The target was a GDSL esterase/lipase At5g03980-like protein from Solanaceae.

Target sequence: NKVLQKAIVFMVQSGFNDYKYSLLHTESISEVSKLVPDVVETIKSSIEQLIKDAEAKHFVVSGIIPIGCLPGFRTMFPDNSRKIQCHKGLNFFATLHNDHLWQALEELRLMFPEVEIIYADYFKAFMTILRNHAFLGFKTK

Starting binder sequence: ESLRELILELHFFVLIAEILYILLENSGDEEEKEKEKEELEERIKNFIDDFSKKSNYSVIIIDF

Modelled complex:
């Protein structure tokens, strides 16, 4: 199956739903953090399978967003500490996931040097947009 | 080389669009949200279609 040789495969916010489920069921952030290696390994294995079984050559893999900045998550874990009012513990958790993911992508790059893997830093981009949301106002009228 | 430049442009567009979509999902004004979401989804579709025509590559989005 050489279906994906001419495809750009986007892996968007992989693992986010698994973490959301765990956080909603009253697990602490430190307990959800224990899931990170398994979630990242699942993402890595999925990419590897697409390379081997579908001959995918081009990936864009996103990190997760700063979930501590989302209203629903902030109300679940009250911490009104600063200007954007983002929950620091949840954002640190997101960076932990993203760091593990980055390492897994480096391992994939070494294993498959002919495959292009781009890491999309959604965390940084999301924070940039939040800090500059006033500039987005012209688009909404 | 030129493919790489197109992929980077697509990447930035998809990144911005996905983040805006998430922000719209989490805002409080339901009426404006729905109109803006439809406009954003149309822009995403059009940009992806244009990329596919220029590059002769398909775009696959996977959300685990």
């Amino acid at each position: 199956n050489k279906v994906l040789q001419k495809a750009i495969v986007f892996m968007v916010q992989s693992g986010f739903n698994d973490y959301k489920y765990s956080l909603l069921h009253t697990e602490s952030i430190s307990e959800v953090s224990k899931l990170v290696p398994d979630v990242v390994e699942t993402i890595k294995s999925s990419i590897e399978q697409l390379i081997k079984d579908a001959e995918a050559k081009h990936f864009v893999v996103s990190g997760i967003i700063p979930i501590g900045c989302l209203p629903g998550f902030r109300t679940m874990f009250p911490d009104n500490s600063r200007k954007i009012q983002c929950h620091k513990g949840l954002n640190f958790f997101a960076t932990l996931h993203n760091d593990h993911l980055w390492q897994a992508l480096e391992e994939l790059r070494l294993m498959f040097p002919e495959v292009e893997i781009i890491y999309a830093d959604y965390f940084k981009a999301f924070m940039t947009i939040l800090r500059n949301h006033a500039f987005l106002g012209f688009k909404t009228k | 080389e030129s493919l790489r430049e197109l992929i980077l442009e697509l990447h930035f567009f998809v990144l911005i669009a996905e983040i805006l979509y998430i922000l719209l999902e989490n805002s409080g004004d339901e009426e404006e949200k729905e109109k803006e979401k439809e406009e954003l989804e149309e822009r995403i579709k059009n940009f992806i279609d244009d990329f596919s025509k220029k590059s002769n590559y398909s775009v696959i989005i996977i959300d685990f």

None of these binders was made or assayed; all structures and effects on binding are predictions.

The first variant put proline in place of Leu8 and valine in place of Ile61. Leu8, in the binder's first helix, had grazed target Ile118, while Ile61, in its strand, had packed against target Phe10 and Val12. The pair was predicted to be deleterious relative to the starting design. No reliable binding mode emerged, perhaps because proline disrupts a helix's hydrogen bonding, although its effect was not isolated.

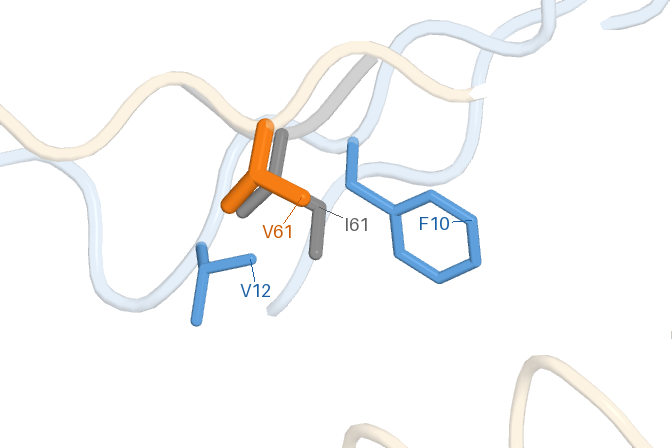
Valine (orange) in place of binder Ile61 (gray), with target Phe10 and Val12 in blue. Throughout, dashed lines are the polar contacts of just the one model drawn; a bond that most other predictions lack is treated as absent in the text.

The second variant had leucine in place of Val14, a helix residue resting on target Phe10, and glutamine in place of Ile62, a strand residue against target Val9 and Met11. The predicted effect was neutral, and neither replacement was kept. Leu14 still met Phe10, and Gln62 retained Met11 and the backbone hydrogen bonds to target Phe10 and Val12. Those bonds may have made up for lost packing on Val9 and by binder Ile61.

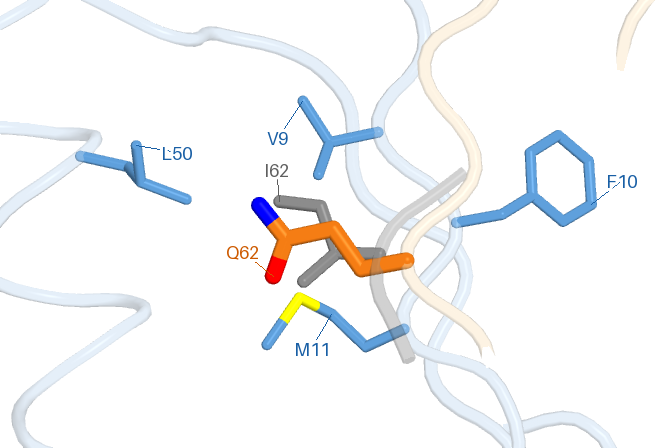
Glutamine in place of binder Ile62, with target Val9, Phe10 and Met11.

Next came proline in place of Glu18 and threonine in place of Ile61. Glu18 had reached from the first helix to target Val12 and Tyr122, and Ile61 had met target Phe10 and Val12. This variant was predicted to be deleterious. It could not be placed confidently on the target; a distorted helix or a less hydrophobic strand could have been responsible.

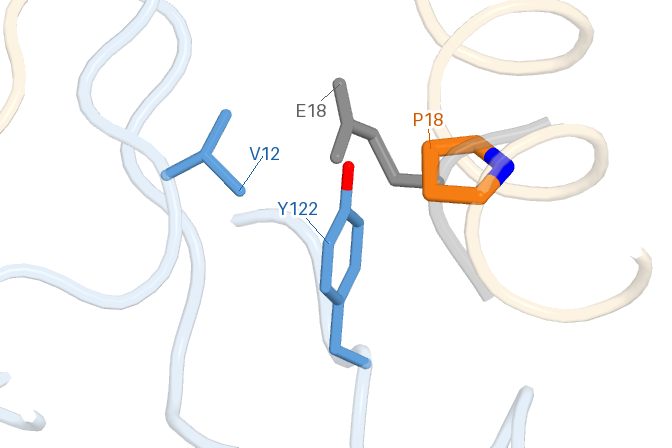
Proline in place of binder Glu18, with target Val12 and Tyr122.

The fourth variant carried glutamate in place of Asn26, which lay against target Pro71, and leucine in place of Glu36, a second-helix residue without a stable target contact. The prediction was neutral, so the starting design remained the running best. Glu26 kept the Pro71 contact and Leu36 made none, consistent with little change, although binder His11 gained packing on target Phe10.

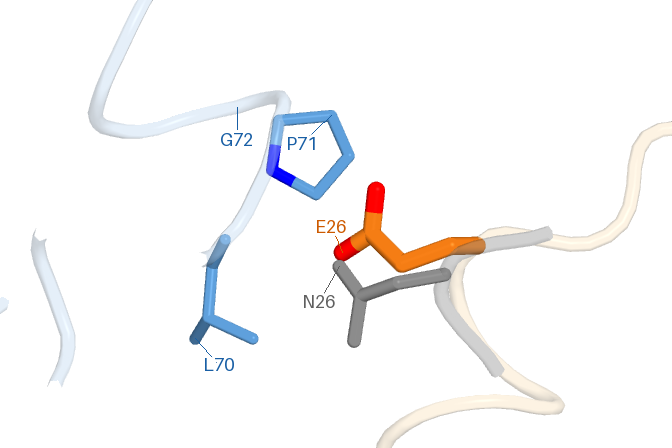
Glutamate in place of binder Asn26, with target Leu70, Pro71 and Gly72.

Tyrosine in place of Glu18, the neighbor of target Val12 and Tyr122, was then combined with glutamine in place of the noncontacting Glu36. These replacements were predicted to be neutral and were dropped. Tyr18 lay against target Gln13 and Ile65 instead, and contacts shifted along the helix, apparently trading one set of interactions for a comparable one.

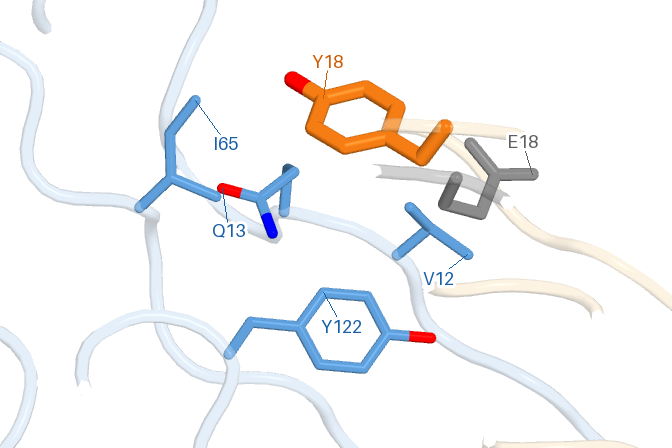
Tyrosine in place of binder Glu18, with target Val12, Gln13, Ile65 and Tyr122.

The sixth variant introduced glutamine in place of Leu23, a helix residue on target Phe126, and asparagine in place of the terminal Phe64, which had contacted target Met11, Ser14 and Ser46. Predicted to be beneficial, it became the running best. Gln23 only brushed target Phe138, while Asn64 formed a backbone hydrogen bond to target Asn17. The helix gained contacts with target Val12, Ile118 and Tyr122, and its losses included the salt bridge from binder Arg4 to target Glu116. A polar terminal anchor or a reseated helix may have helped, but neither replacement could be credited alone.

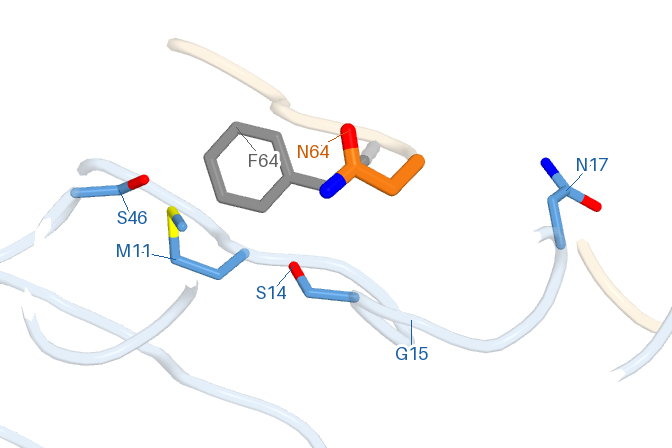
Asparagine in place of binder Phe64, with target Met11, Ser14, Asn17 and Ser46.

Lysine in place of Phe12 and lysine in place of Ile19 followed, both in the first helix. Phe12 had skimmed target Ile129, and Ile19 had rested on target Phe126 and Phe138. The combination was predicted to be strongly deleterious. No dependable complex was obtained, plausibly because burying charges against this hydrophobic patch is costly.

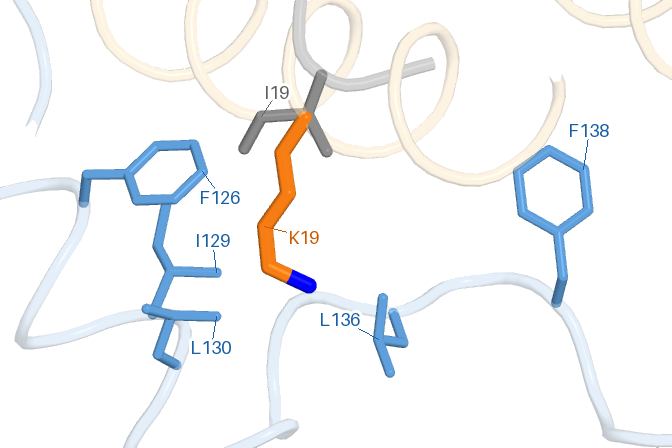
Lysine in place of binder Ile19, with target Phe126, Ile129 and Phe138.

The eighth variant had alanine in place of His11 and valine in place of Ile60. His11 had packed from the helix against target Phe10, Ala120 and Tyr122, and Ile60 from the strand against target Val9. The predicted effect was strongly beneficial, and both replacements were carried forward. Ala11 retained the Phe10 contact and a backbone hydrogen bond to Tyr122; Val60 lost Val9 but stayed paired with the backbone of target Ile8 and Phe10. Smaller side chains may have eased crowding, though no new contact explained the gain.

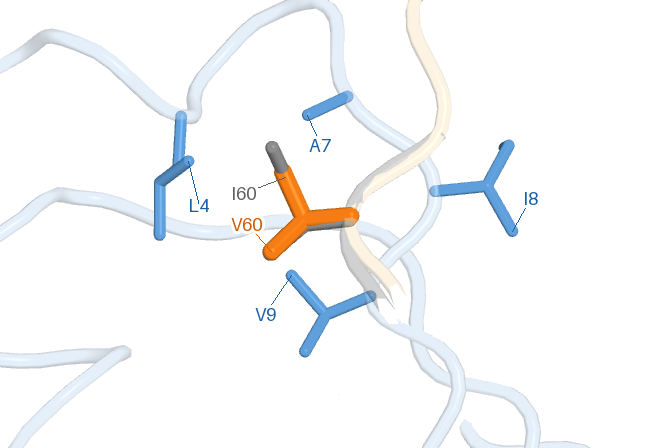
Valine in place of binder Ile60, with target Ala7, Ile8 and Val9.

Lysine in place of Asn26, by now only grazing target Pro71, was paired with tyrosine in place of Phe51, which reached from the second helix to target Ile8. Together they were predicted to be deleterious. Both contacts persisted and the first helix gained packing, so the contacts did not account for the result. An added positive charge or a hydroxyl near hydrophobic Ile8 might have been unfavorable.

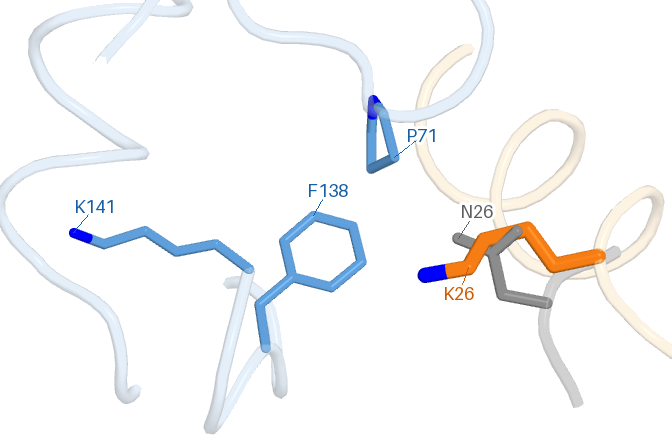
Lysine in place of binder Asn26, with target Pro71, Phe138 and Lys141.

The tenth variant put tryptophan in place of Ile61 and threonine in place of Asp63. Both old residues had lightly touched target Val12, and Ile61 also target Phe10. A deleterious effect was predicted. Trp61 packed more fully on both, but backbone hydrogen bonds from binder Ile62 to target Val12 and binder Asn64 to target Asn17 disappeared. The bulky indole may have pried the strand's end away.

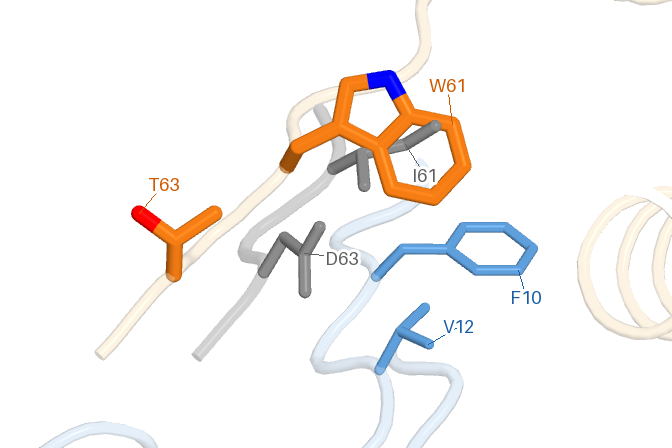
Tryptophan in place of binder Ile61 and threonine in place of binder Asp63, with target Phe10 and Val12.

Alanine in place of Ser58, a strand residue hydrogen-bonded to target Lys6 and Ile8, came with glutamate in place of Asp63, at the edge of target Val12. The variant was predicted to be neutral and was not retained. Ala58 preserved the backbone pairing and Glu63 remained peripheral, suggesting that the serine hydroxyl's bond to Lys6 was dispensable.

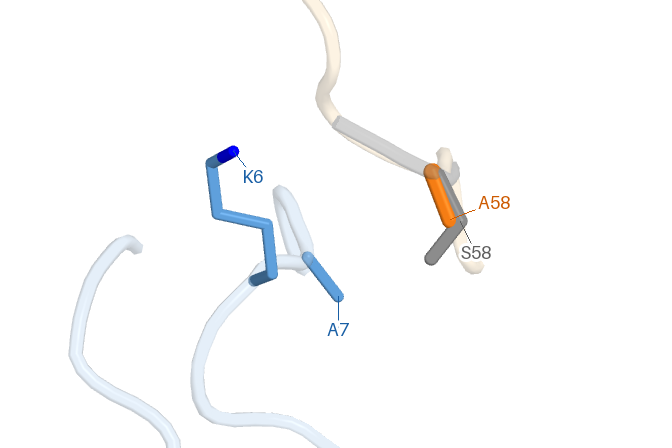
Alanine in place of binder Ser58, with target Lys6 and Ala7.

The twelfth variant contained alanine in place of Leu3 and alanine in place of Leu15, both in the first helix. Leu3 had brushed target His58, whereas Leu15 had sat against target Tyr122 and Ala125. This pair was predicted to be strongly deleterious. Ala3 made no lasting contact, Ala15 lost Ala125, and the backbone hydrogen bonds from binder positions 11 and 15 to Tyr122 vanished. Removing hydrophobic bulk probably let the helix shift.

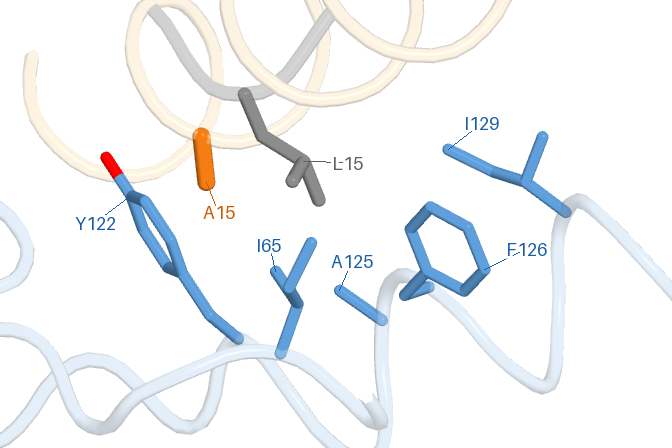
Alanine in place of binder Leu15, with target Tyr122, Ala125 and Ile129.

Alanine in place of Phe12, which skimmed target Ile129, was next joined by glutamate in place of Tyr57. That loop tyrosine had lain across target Lys6, Ala7, Ile8 and His58, hydrogen-bonding to the histidine. The predicted outcome was strongly deleterious. Ala12 had no stable contact, Glu57 retained only Ile8, and binder Ser58 lost its bonds to Lys6. The aromatic ring had likely helped secure the start of the strand.

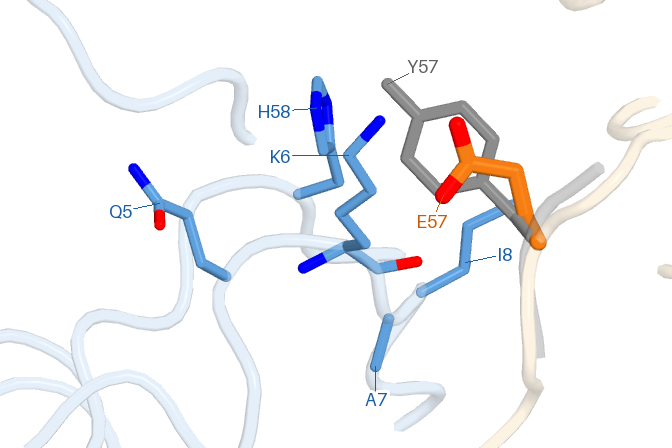
Glutamate in place of binder Tyr57, with target Lys6, Ala7, Ile8 and His58.

The fourteenth variant used phenylalanine in place of Leu3, near target His58, and alanine in place of Leu15, the partner of target Tyr122 and Ala125. It was predicted to be deleterious. Phe3 gained packing on target Ile8 and His58, but Ala15 again lost Ala125, and the backbone bonds to Tyr122 broke. The larger residue at position 3 seemingly offered only partial compensation.

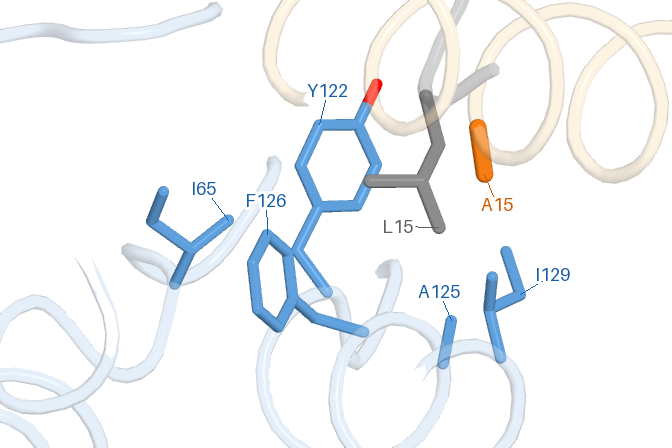
Alanine in place of binder Leu15, with target Ile65, Tyr122 and Ala125.

Valine in place of Leu3 was then tried with alanine in place of Leu15, altering the same contacts with target His58, Tyr122 and Ala125. The prediction was again deleterious. Val3 did not engage the target steadily, and the Ala125 contact and backbone bonds to Tyr122 were missing. These recurring losses pointed to Leu15 as an anchor, although it was never replaced alone.

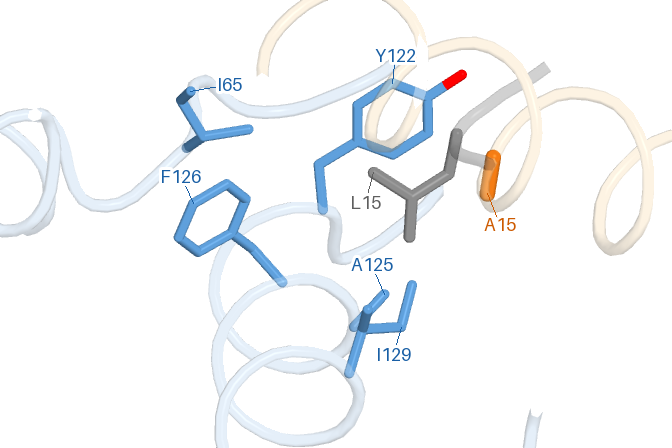
Alanine in place of binder Leu15, with target Tyr122, Ala125 and Phe126.

The sixteenth variant had valine in place of Glu18 and glutamate in place of Asn26. Glu18 had contacted target Val12 and hydrogen-bonded to target Gln13, while Asn26 had grazed target Pro71. The pair was predicted to be beneficial and gave a new running best. Val18 only brushed Val12 and Gln13, and Glu26 only target Pro71 and Gly72, leaving the gain unexplained by contacts. Removing a charge beside hydrophobic Val12 may have contributed, but uncharged Tyr18, like Glu26, had earlier appeared in a neutral variant.

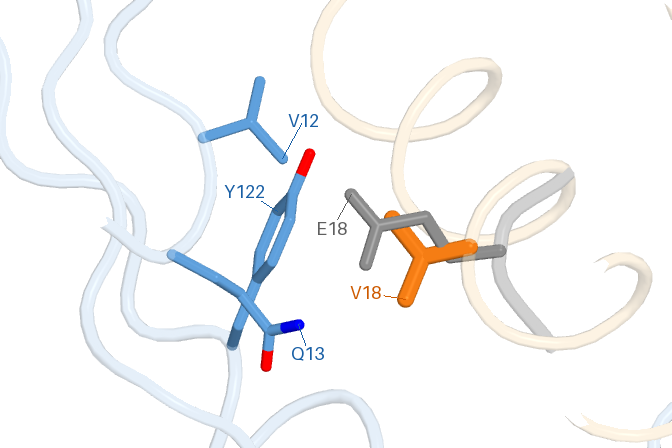
Valine in place of binder Glu18, with target Val12, Gln13 and Tyr122.

Proline in place of Tyr57 was combined with isoleucine in place of Val60. Tyr57 had covered target Lys6, Ala7, Ile8 and His58, and Val60 had paired with the backbone of target Ile8 and Phe10. A strongly deleterious effect was predicted. Ile60 maintained its pairing, but Pro57 reached only Ile8, binder Phe51 lost that residue, and binder Ser58 released Lys6. The resemblance to the Glu57 variant implicated loss of the tyrosine.

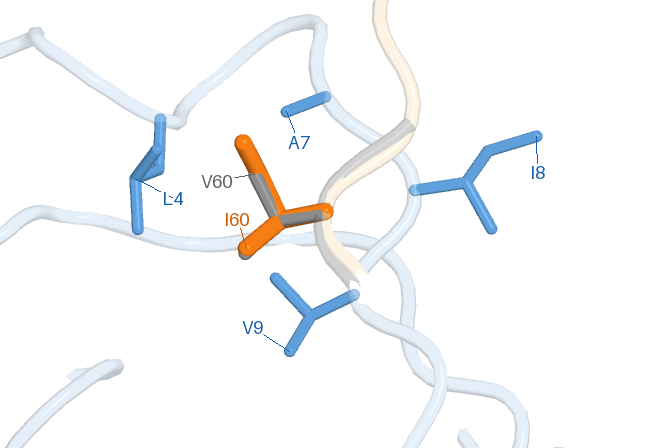
Isoleucine in place of binder Val60, with target Ala7, Ile8 and Val9.

The eighteenth variant put leucine in place of Ile7, a helix residue against target Ile8 and Ile118, and valine in place of Ile61, in light contact with target Phe10 and Val12. The replacements were predicted to be deleterious. Both kept their neighbors, and Leu7 added target Val60. However, binder Ser58 lost a hydrogen bond to target Lys6, and binder Asn64 lost contacts with target Ser14 and Asn17, suggesting a less well seated strand.

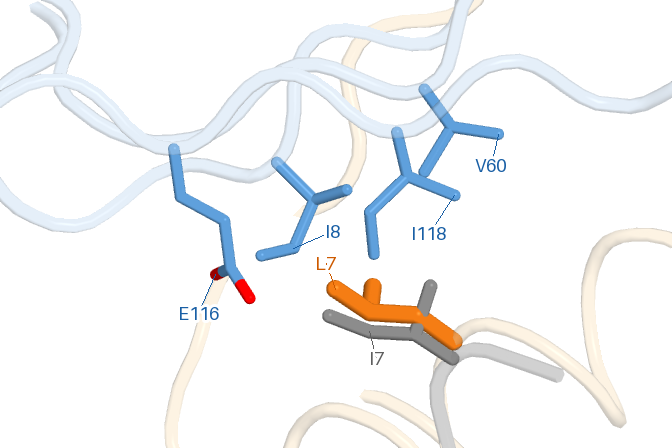
Leucine in place of binder Ile7, with target Ile8, Val60 and Ile118.

Glycine in place of Asn56 and threonine in place of Asp63 changed loop residues that had skimmed target Lys6 and Val12, respectively. This variant was predicted to be neutral and was not adopted. Gly56 still grazed Lys6, and Thr63 brushed target Val12, Gln13 and Ser14, contacts probably too marginal to matter.

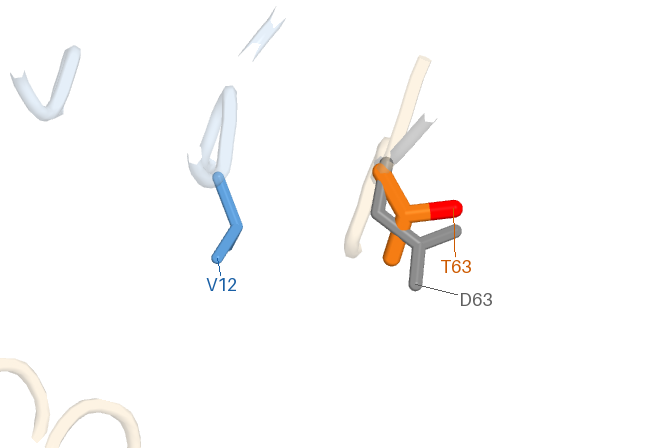
Threonine in place of binder Asp63, with target Val12.

The best design overall was the sixteenth variant, which had accumulated Ala11, Val18, Gln23, Glu26, Val60 and Asn64. Together these replacements were predicted to be strongly beneficial relative to the start, and the interface was modelled with confidence.

Final binder sequence: ESLRELILELAFFVLIAVILYIQLEESGDEEEKEKEKEELEERIKNFIDDFSKKSNYSVVIIDN

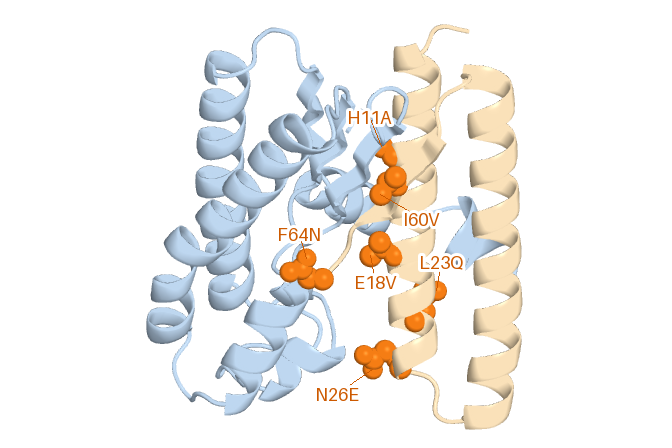
The final complex, with the target in pale blue, the binder in pale orange and side chains differing from the start as orange spheres.

The predictions favored a binder that paired a strand with the target's strand and laid a hydrophobic helix alongside. Binder positions 58, 60 and 62 supplied backbone hydrogen bonds to target Lys6, Ile8, Phe10 and Val12 and tolerated some side-chain variation. One end of this pairing favored aromatic Tyr57 against target Ile8 and His58; the other accommodated polar Asn64, bonded to target Asn17.

On the helix, the favored side chains were aliphatic: Ile7 against target Ile8 and Ile118; Leu10, a small Ala11 and Val14 around target Phe10; a full-sized Leu15 against target Tyr122, Ala125 and Ile129; and Ile19 and Ile22 against target Phe126 and Leu70, respectively. Binder Phe51 added nonpolar cover for target Ile8. With the caveat that replacements came in pairs, the predictions argued against shortening Leu15, removing Tyr57, placing proline in the helix or lysine at positions 12 and 19, and gaining side-chain packing at the expense of the strand's hydrogen bonds.